Target: a cupin domain-containing protein from Alphaproteobacteria.

Target sequence: MSNDTKREPRRRPGRGARLAWALAGAVAVAPIPGQPGSAQTAPGTAPQSARPLATAQPVTSERLPNVPGKTITLVRVTIPPGGSSPEHHHAGSVTAFILSGAVRSQITGGPAKVYTAGQSFFEPPGVVHMLSENASTTEPAELLAIFVADDGATLTIPGK

Starting minibinder sequence: MSLREKLDEKVLEVIAEKRADPDAPNKVEVEVDGERFEIKFIDVENIPKGAKFPPHAYEMDGTIYWIYQDGDNVYVVRTEAQ

Predicted structure:
């Protein structure tokens, strides 16, 4: 509870002060504890914002009848300007096909490379994806991630 | 705004509450657009089989939150930003 190292000392005019600009400082009313979800942010106080890094939208997932025990899964991934998929790995094979924008990606053992719409890259099973970032600071990037993995596998695992 | 986007916003609110009070429950039930979801804070090694779609990733103050959705189940994993 190391708060209040500093309380704004209220300026207390001894006497006779005028309020030339006394707009009643907005006395922020503390929100009631336990109120979830409401507009409980007081003016001038905001919850810490989350910065989106990458989002994923499922497209389809189908077991492969001709390859017993395997599932193909398609996911649309969006990386906002300045966004980056954090370091991760996959339990299966992944092909990424760029739908729009530009993605800078580094595959194990290779240099970082920029891919644009119509281009693709492949990640073998178990390879750590070291870098997947939007190469633009102004435009979003989208790619289709195509996974082939064991049925029920967790497709993306944080970290190395 | 899509249902998943609204769900993410709600999950981020719950993450903020968990950050403010680490003793808060690791399982929280929420409702978004009339649908019920259970949010579970777990460690990486406990990501269940069946969390099959790639997660959404967000950063808050140097911590990365990975949000997996599997139907009505939402799993939240945290790692440190590089």
């Amino acid at each position: 509870m190391s708060n209040d190292t500093k309380r704004e000392p209220r300026r207390r005019p001894g006497r006779g002060a005028r309020l030339a600009w006394a707009l009643a400082g907005a006395v922020a009313v503390a929100p009631i504890p336990g109120q979830p979800g409401s507009a409980q942010t007081a003016p001038g106080t905001a919850p810490q914002s989350a910065r989106p890094l990458a989002t994923a939208q499922p497209v389809t997932s189908e077991r492969l009848p001709n390859v017993p025990g395997k599932t193909i899964t398609l996911v649309r991934v969006t990386i906002p300007p300045g966004g980056s998929s954090p370091e991760h790995h996959h339990a299966g094979s992944v092909t990424a096909f760029i739908l729009s924008g530009a993605v800078r990606s580094q595959i194990t053992g290779g240099p970082a490379k920029v891919y644009t719409a119509g281009q693709s890259f492949f990640e073998p099973p178990g390879v750590v994806h070291m870098l997947s970032e939007n190469a633009s600071t102004t435009e979003p990037a989208e790619l289709l991630a195509i996974f082939v993995a064991d049925d029920g596998a967790t497709l993306t695992i944080p970290g190395k | 705004m899509s249902l998943r986007e609204k769900l993410d916003e709600k999950v981020l609110e719950v993450i903020a509450e968990k950050r403010a009070d680490p003793d808060a429950p690791n399982k929280v039930e929420v409702e978004v657009d009339g649908e019920r979801f259970e949010i579970k804070f777990i460690d990486v090694e406990n990501i269940p089989k069946g969390a099959k779609f790639p997660p959404h990733a967000y950063e808050m103050d140097g911590t990365i939150y990975w949000i997996y959705q599997d139907g009505d189940n939402v799993y939240v994993v945290r790692t440190e930003a590089q």

All structures and binding changes here were predicted by a model that judged each variant's interface, and none was measured.

## Variant 1: positions 8 and 53

The binder received leucine in place of Asp8, which had no steady target contact, and tyrosine in place of Phe53, a loop residue lying against the target's Pro58, Ser61 and Thr73. Predicted affinity was essentially unchanged, so the starting sequence remained the working design. Tyr53 kept the same neighbors, suggesting room for its hydroxyl, and Leu8 stayed off the target.

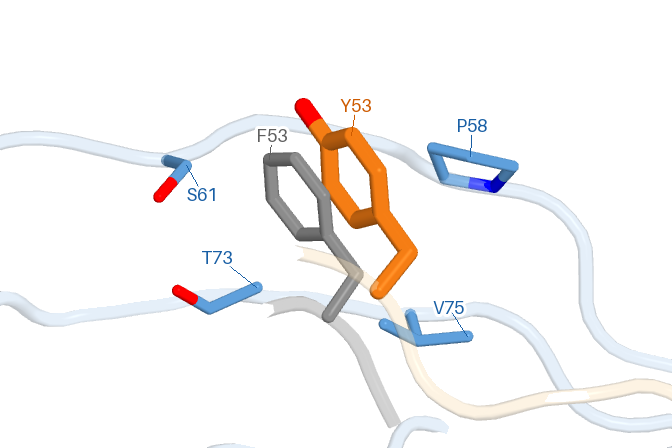
Tyrosine (orange) in place of binder Phe53 (gray), with target Pro58, Ser61, Thr73 and Val75 (blue). Throughout, dashed lines are the polar contacts of just the one model drawn; the text goes by what most predictions agree on, which may be fewer bonds.

## Variant 2: positions 12, 52 and 66

This variant had lysine in place of Leu12, aspartate in place of Lys52 and tyrosine in place of Trp66. On the target, Leu12 had touched Ala50, Lys52 had grazed Ser61, Ala153 and Leu155, and Trp66 had rested against Pro86, His88 and Pro158. Predicted affinity fell sharply, and no reliable binding arrangement emerged. A smaller ring at 66 may cover its patch poorly, but either charge change could also be responsible.

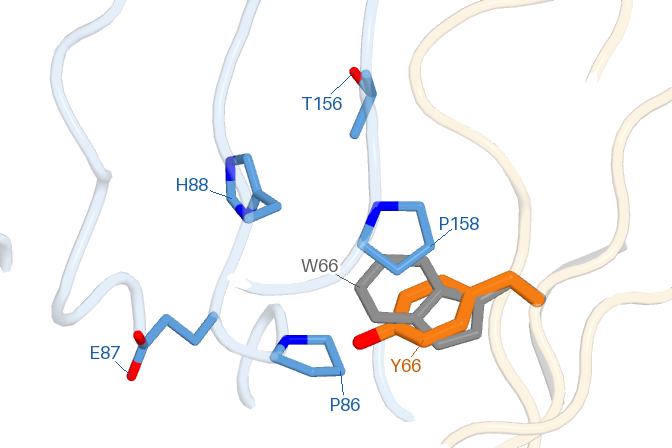
Tyrosine in place of Trp66, overlaid on the earlier pose, with target Pro86, His88 and Pro158.

## Variant 3: positions 17 and 53

Alanine in place of Glu17, a helix residue without steady contacts, accompanied tyrosine in place of Phe53, the ring beside target Pro58, Ser61 and Thr73. Predicted affinity rose, and this became the working design. Tyr53 left Ser61, while binder Lys52 hydrogen-bonded to that serine and paired its backbone with target Leu155. Those bonds may explain the gain, though tyrosine had brought none in variant 1.

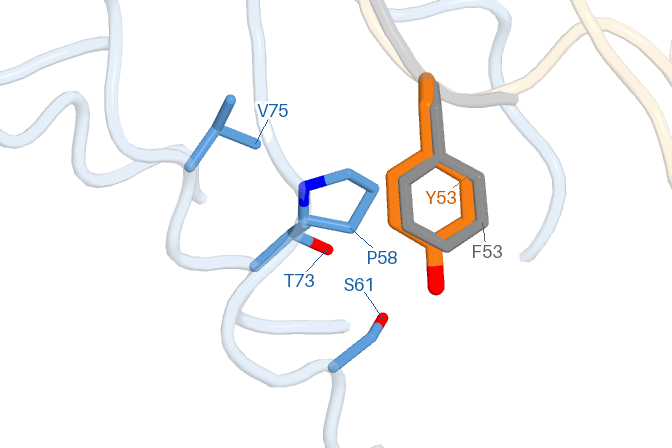
Tyrosine in place of Phe53, the old binder overlaid on the new pose, with target Pro58, Ser61, Thr73 and Val75.

## Variant 4: positions 8 and 59

The mutations were serine in place of the noncontacting Asp8 and glutamine in place of Glu59, which formed a salt bridge and a backbone hydrogen bond with target Arg51. The pair was computed to be strongly unfavorable. Gln59 kept the backbone bond but, being neutral, lost the salt bridge, a likely cost. Binder Lys52 also lost its new contacts.

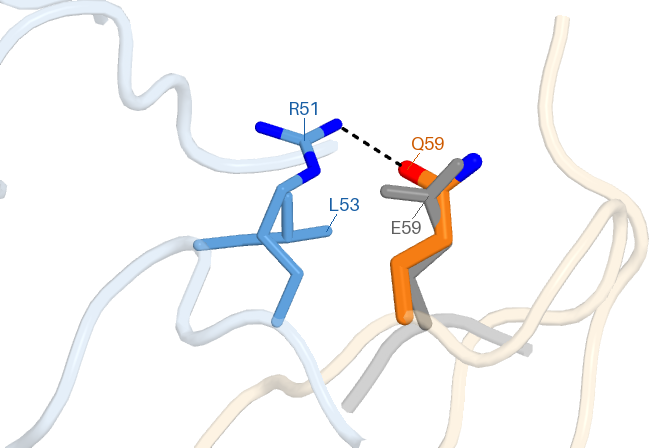
Glutamine in place of Glu59, with target Arg51 and Leu53.

## Variant 5: positions 9 and 56

Here the binder carried valine in place of Glu9, which had no steady partner, and isoleucine in place of His56, which touched target Thr55 and hydrogen-bonded to the backbone of target Ala56. Predicted affinity was much lower. Val9 only brushed target Ala46, and Ile56 only Ala56. Isoleucine's side chain cannot hydrogen-bond, which plausibly contributed, as may the loss of binder Lys52's bonds.

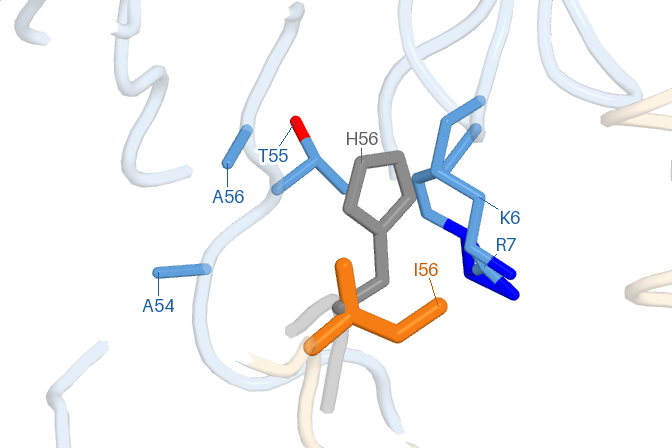
Isoleucine in place of His56, with target Ala54, Thr55 and Ala56.

## Variant 6: positions 47 and 64

Arginine went in place of Ile47, which lightly touched target Thr154 and Pro158, and glutamine in place of Ile64, which sat against target Leu53 and Pro86. Predicted affinity fell steeply. Arg47 reached target Ile157, but Gln64 lost Leu53, and binder Lys52's contacts disappeared again. A polar amide probably suits this hydrophobic patch poorly.

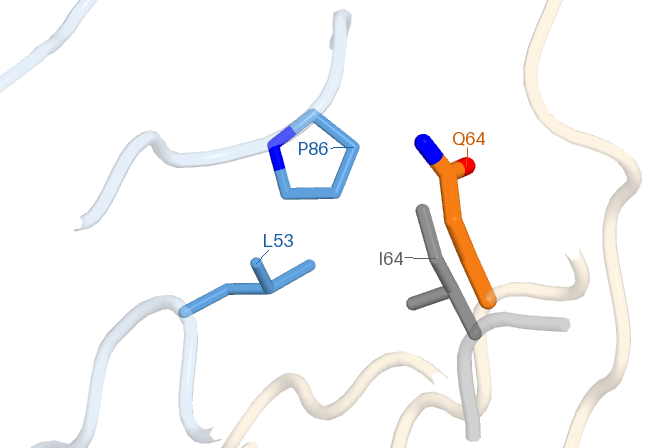
Glutamine in place of Ile64, with target Leu53 and Pro86.

## Variant 7: positions 8, 12 and 19

The binder's helix took arginine in place of Asp8, phenylalanine in place of Leu12 and glutamate in place of Arg19. Only Leu12 had a steady target contact, with Ala50. The combination was computed to be highly unfavorable. Phe12 still touched Ala50 and the new charges found no partners, so these local contacts do not explain the result. Elsewhere, binder Lys52 came away from target Ser61 and Leu155.

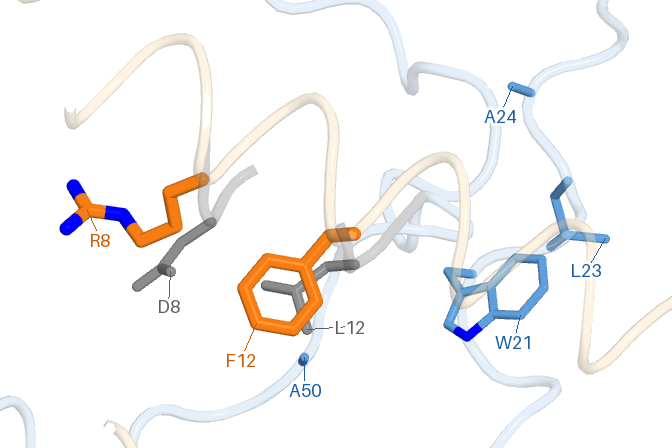
Phenylalanine in place of Leu12 and arginine in place of Asp8, with target Trp21, Leu23, Ala24 and Ala50.

## Variant 8: positions 31 and 57

Leucine in place of the noncontacting Glu31 was combined with phenylalanine in place of Ala57. That alanine paired its backbone with target Leu53 and Ala54 and nestled against Leu53 and Pro86. Predicted affinity was far lower. Phe57 kept the pairing and added side-chain contact with target Ala54 and Ser85, but binder Lys52 lost its hold. The rigid ring may have displaced the binder.

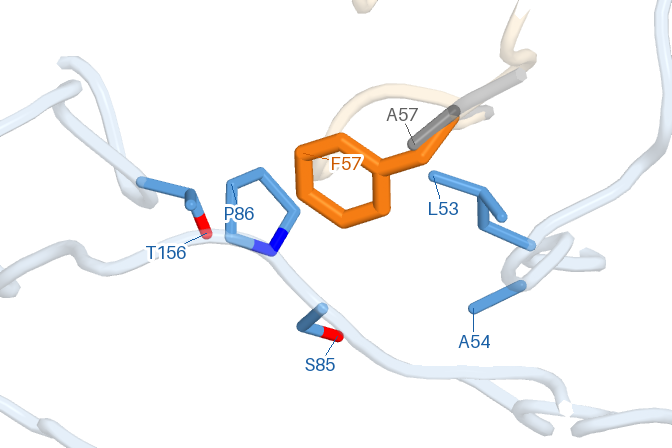
Phenylalanine in place of Ala57, with target Leu53, Ala54, Ser85 and Pro86.

## Variant 9: positions 29, 55 and 57

This variant put valine in place of Glu29, valine in place of Pro55 and methionine in place of Ala57. On the target, Glu29 had skimmed Asn3 and Asp4, Pro55 had touched Thr156, and Ala57 had lain against Leu53 and Pro86. Predicted affinity rose, and all three mutations entered the working design.

Val29 made no steady contact, while Met57 extended to target Ser85. Val55 formed a backbone hydrogen bond with target Ala56, probably helped by having the amide hydrogen that proline lacks. Binder Tyr53 moved to target Ala56 and Val75, and binder Lys52 added backbone pairing with target Thr156. Longer strand pairing and fuller packing could both have helped.

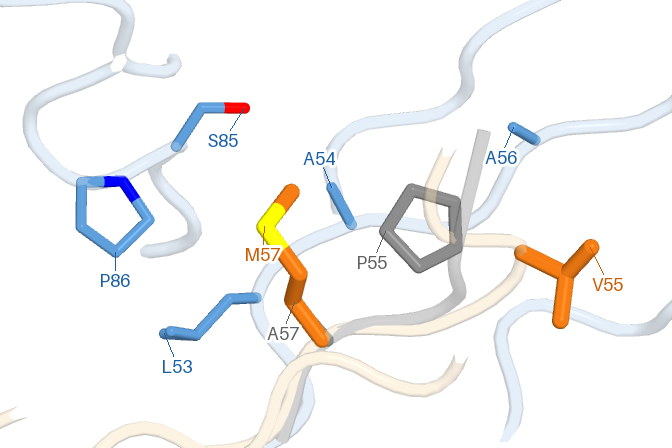
Methionine in place of Ala57 and valine in place of Pro55, the old binder overlaid on the new pose, with target Leu53, Ala56, Ser85 and Pro86.

## Variant 10: positions 56 and 57

Aspartate was tried in place of His56, which touched target Thr55, with alanine in place of Met57, which touched target Leu53, Ser85 and Pro86. Predicted affinity was lower. Asp56 only grazed target Ala54 and Thr55, and Ala57 kept its backbone bonds but fell short of Ser85 and Pro86. Either loss of packing could have mattered.

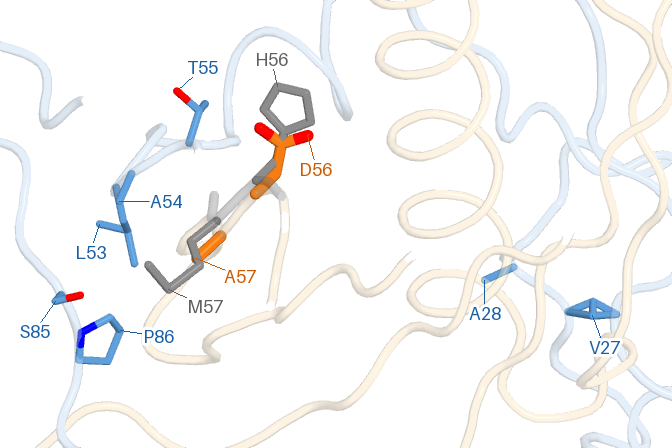
Alanine in place of Met57 and aspartate in place of His56, with target Leu53, Ala54, Thr55, Ser85 and Pro86.

## Variant 11: positions 49, 58 and 82

The binder took leucine in place of Lys49, arginine in place of Tyr58 and arginine in place of Gln82. Lys49 had brushed target Gly152, Ala153 and Thr154, Tyr58 had covered target Ala50 and Pro52, and Gln82 had no steady contact. Predicted affinity fell drastically, and the model could not place the binder with confidence. Losing the ring over a nonpolar patch is one possible cause.

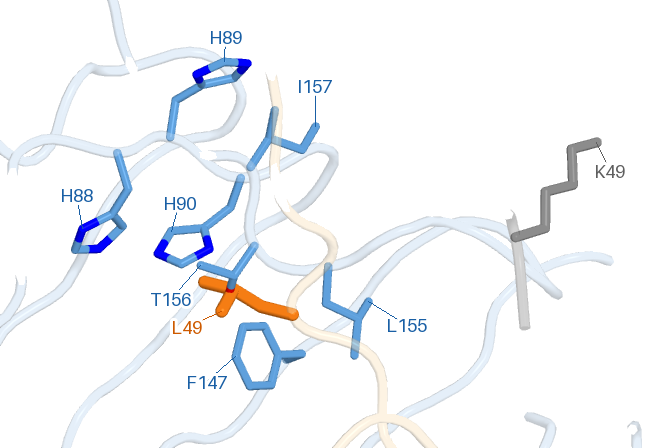
Leucine in place of Lys49, overlaid on the earlier pose, with target His88, Phe147, Leu155 and Ile157.

## Variant 12: positions 26, 55 and 57

Aspartate in place of the noncontacting Asn26 came with methionine in place of Val55, whose backbone bonded to target Ala56, and alanine in place of Met57, beside target Leu53, Ser85 and Pro86. The set was computed to be unfavorable. Met55 preserved the backbone bond, whereas Ala57 again lost Ser85 and Pro86, making the shorter side chain the likelier cause.

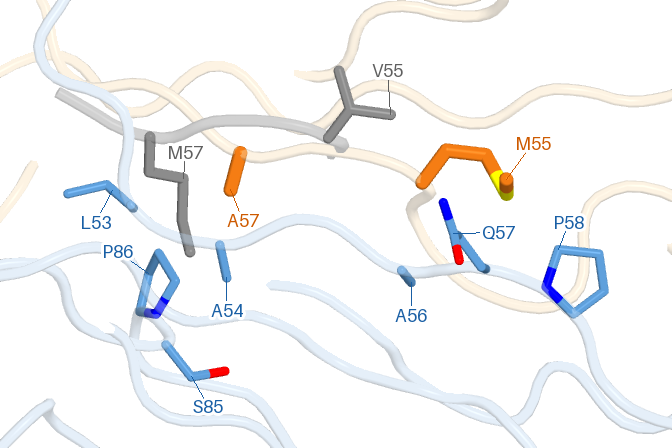
Alanine in place of Met57 and methionine in place of Val55, with target Leu53, Ala56, Ser85 and Pro86.

## Variant 13: positions 26 and 42

Two binder loop residues without steady target contacts changed, with aspartate in place of Asn26 and leucine in place of Ile42. Predicted affinity held about level, and the working design stayed as it was. Neither new residue engaged the target, which suggests Asp26 had contributed little to the previous decline.

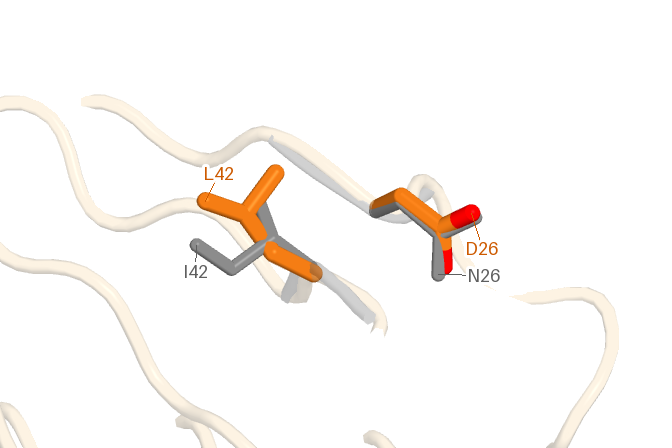
Aspartate in place of Asn26 and leucine in place of Ile42, the old binder overlaid on the new pose, with no target residue near enough to draw.

## Variant 14: positions 49, 57 and 70

This variant carried proline in place of Lys49, alanine in place of Met57 and valine in place of the noncontacting Asp70. Lys49 had lightly met the target from Gly152 to Thr154, and Met57 had touched Leu53, Ser85 and Pro86. Predicted affinity fell. Pro49 and Val70 made no steady contact, and Ala57 once more missed Ser85 and Pro86. The recurring decline supports a role for methionine, although it was never changed alone.

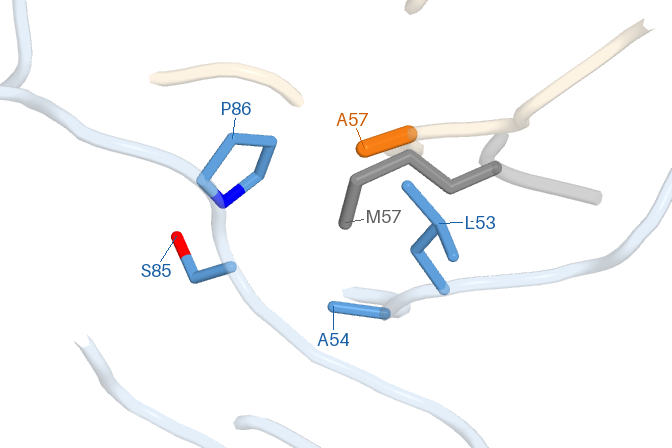
Alanine in place of Met57, with target Leu53, Ala54, Ser85 and Pro86.

## Variant 15: positions 51 and 58

Asparagine stood in place of Ala51, which grazed target Thr154, and glutamate in place of Tyr58, which lay over target Ala50 and Pro52. Predicted affinity was markedly lower. Asn51 gained hydrogen bonds to the target backbone at Gly152 and Ala153. However, Glu58 left its patch, and binder Met57 lost its backbone pairing with target Leu53 and Ala54. As with arginine, a charged residue at 58 may have loosened the strand.

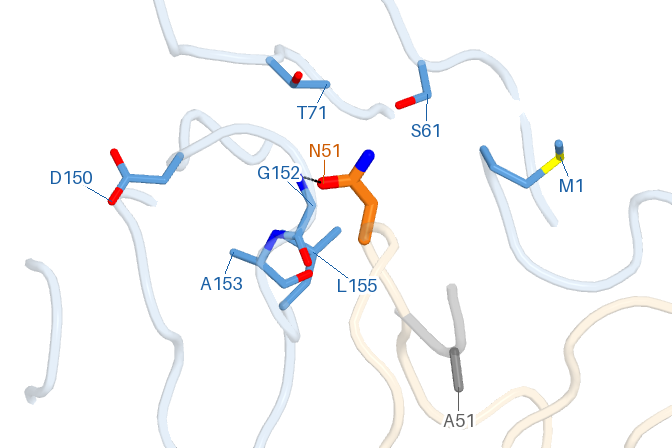
Asparagine in place of Ala51, the old binder overlaid on the new pose, with target Gly152, Ala153 and Leu155.

## Variant 16: positions 12 and 57

Methionine in place of Leu12, now only brushing target Ala50, was paired with tyrosine in place of Met57, which contacted target Leu53, Ser85 and Pro86. The change was computed to be very unfavorable. Met12 settled against Ala50, and Tyr57 kept the backbone bonds while trading side-chain contact with Ser85 for Ala54. Together with variant 8, this suggests that the site suits a flexible chain better than a ring.

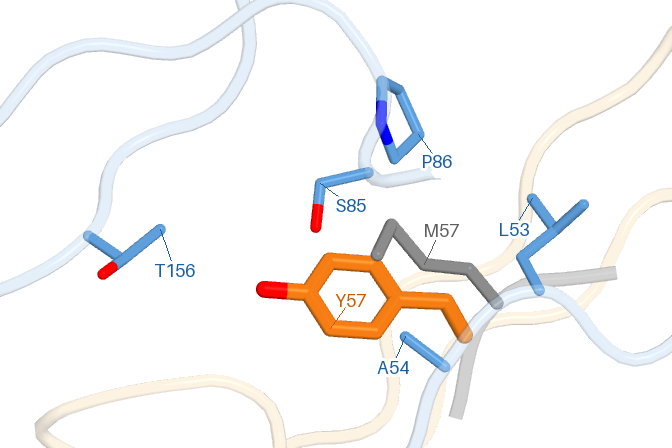
Tyrosine in place of Met57, with target Leu53, Ala54, Ser85 and Pro86.

## Variant 17: positions 8, 63 and 75

The binder received leucine in place of Asp8, serine in place of Thr63 and phenylalanine in place of Tyr75, all at sites without steady target contacts. Predicted affinity was higher, and all three were kept. The new side chains also stayed off the target. As the binder shifted, its Arg4 hydrogen-bonded to the backbone of target Ala56, its Tyr58 reached target Arg51, and its Met57 side chain left target Leu53. The benefit was presumably indirect and cannot be assigned to one mutation.

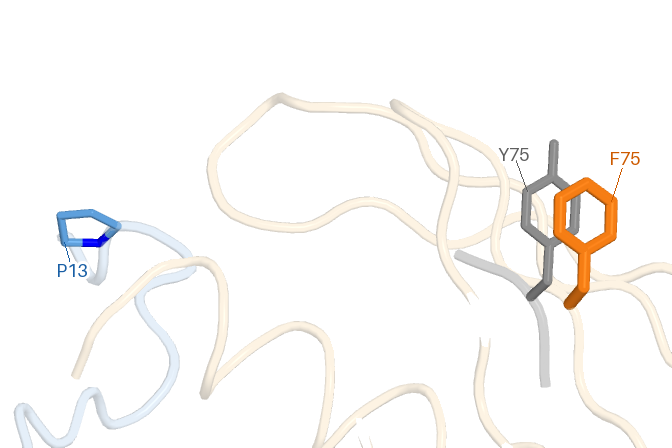
Phenylalanine in place of Tyr75, with target Pro13.

## What the predictions favor

Variant 17 was the best design overall, with a confidently modelled interface and much higher predicted affinity than the start. It carried Leu8, Ala17, Val29, Tyr53, Val55, Met57, Ser63 and Phe75.

Final sequence: MSLREKLLEKVLEVIAAKRADPDAPNKVVVEVDGERFEIKFIDVENIPKGAKYPVHMYEMDGSIYWIYQDGDNVFVVRTEAQ

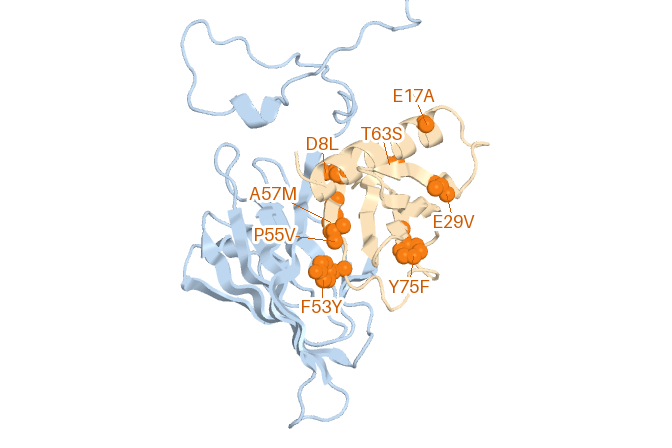
The final complex, with the target pale blue, the binder pale orange and the changed side chains as orange spheres.

The predictions favored a binder strand pairing with the target from Arg51 to Ala56, through binder positions 55, 57 and 59, with a non-proline residue at 55. Next to it, binder Lys52 paired with the target backbone at Leu155 and Thr156.

Along that strand, the favored side chains were histidine at 56 to hydrogen-bond with target Thr55, flexible methionine at 57 against Ser85 and Pro86, tyrosine at 58 over Ala50 and Pro52, and glutamate at 59 opposite Arg51. Around it, the preferred designs kept an aromatic ring at 53, hydrophobic Ile64 against target Leu53 and Pro86, and large Trp66 against Pro86, His88 and Pro158.

The predictions argued against a ring or alanine at 57, isoleucine or aspartate at 56, a charge at 58, a neutral amide at 59 or 64, and a smaller ring at 66. Each was tested alongside other mutations, so these remain inferences. Added contacts did not compensate in variants that lost backbone pairing elsewhere.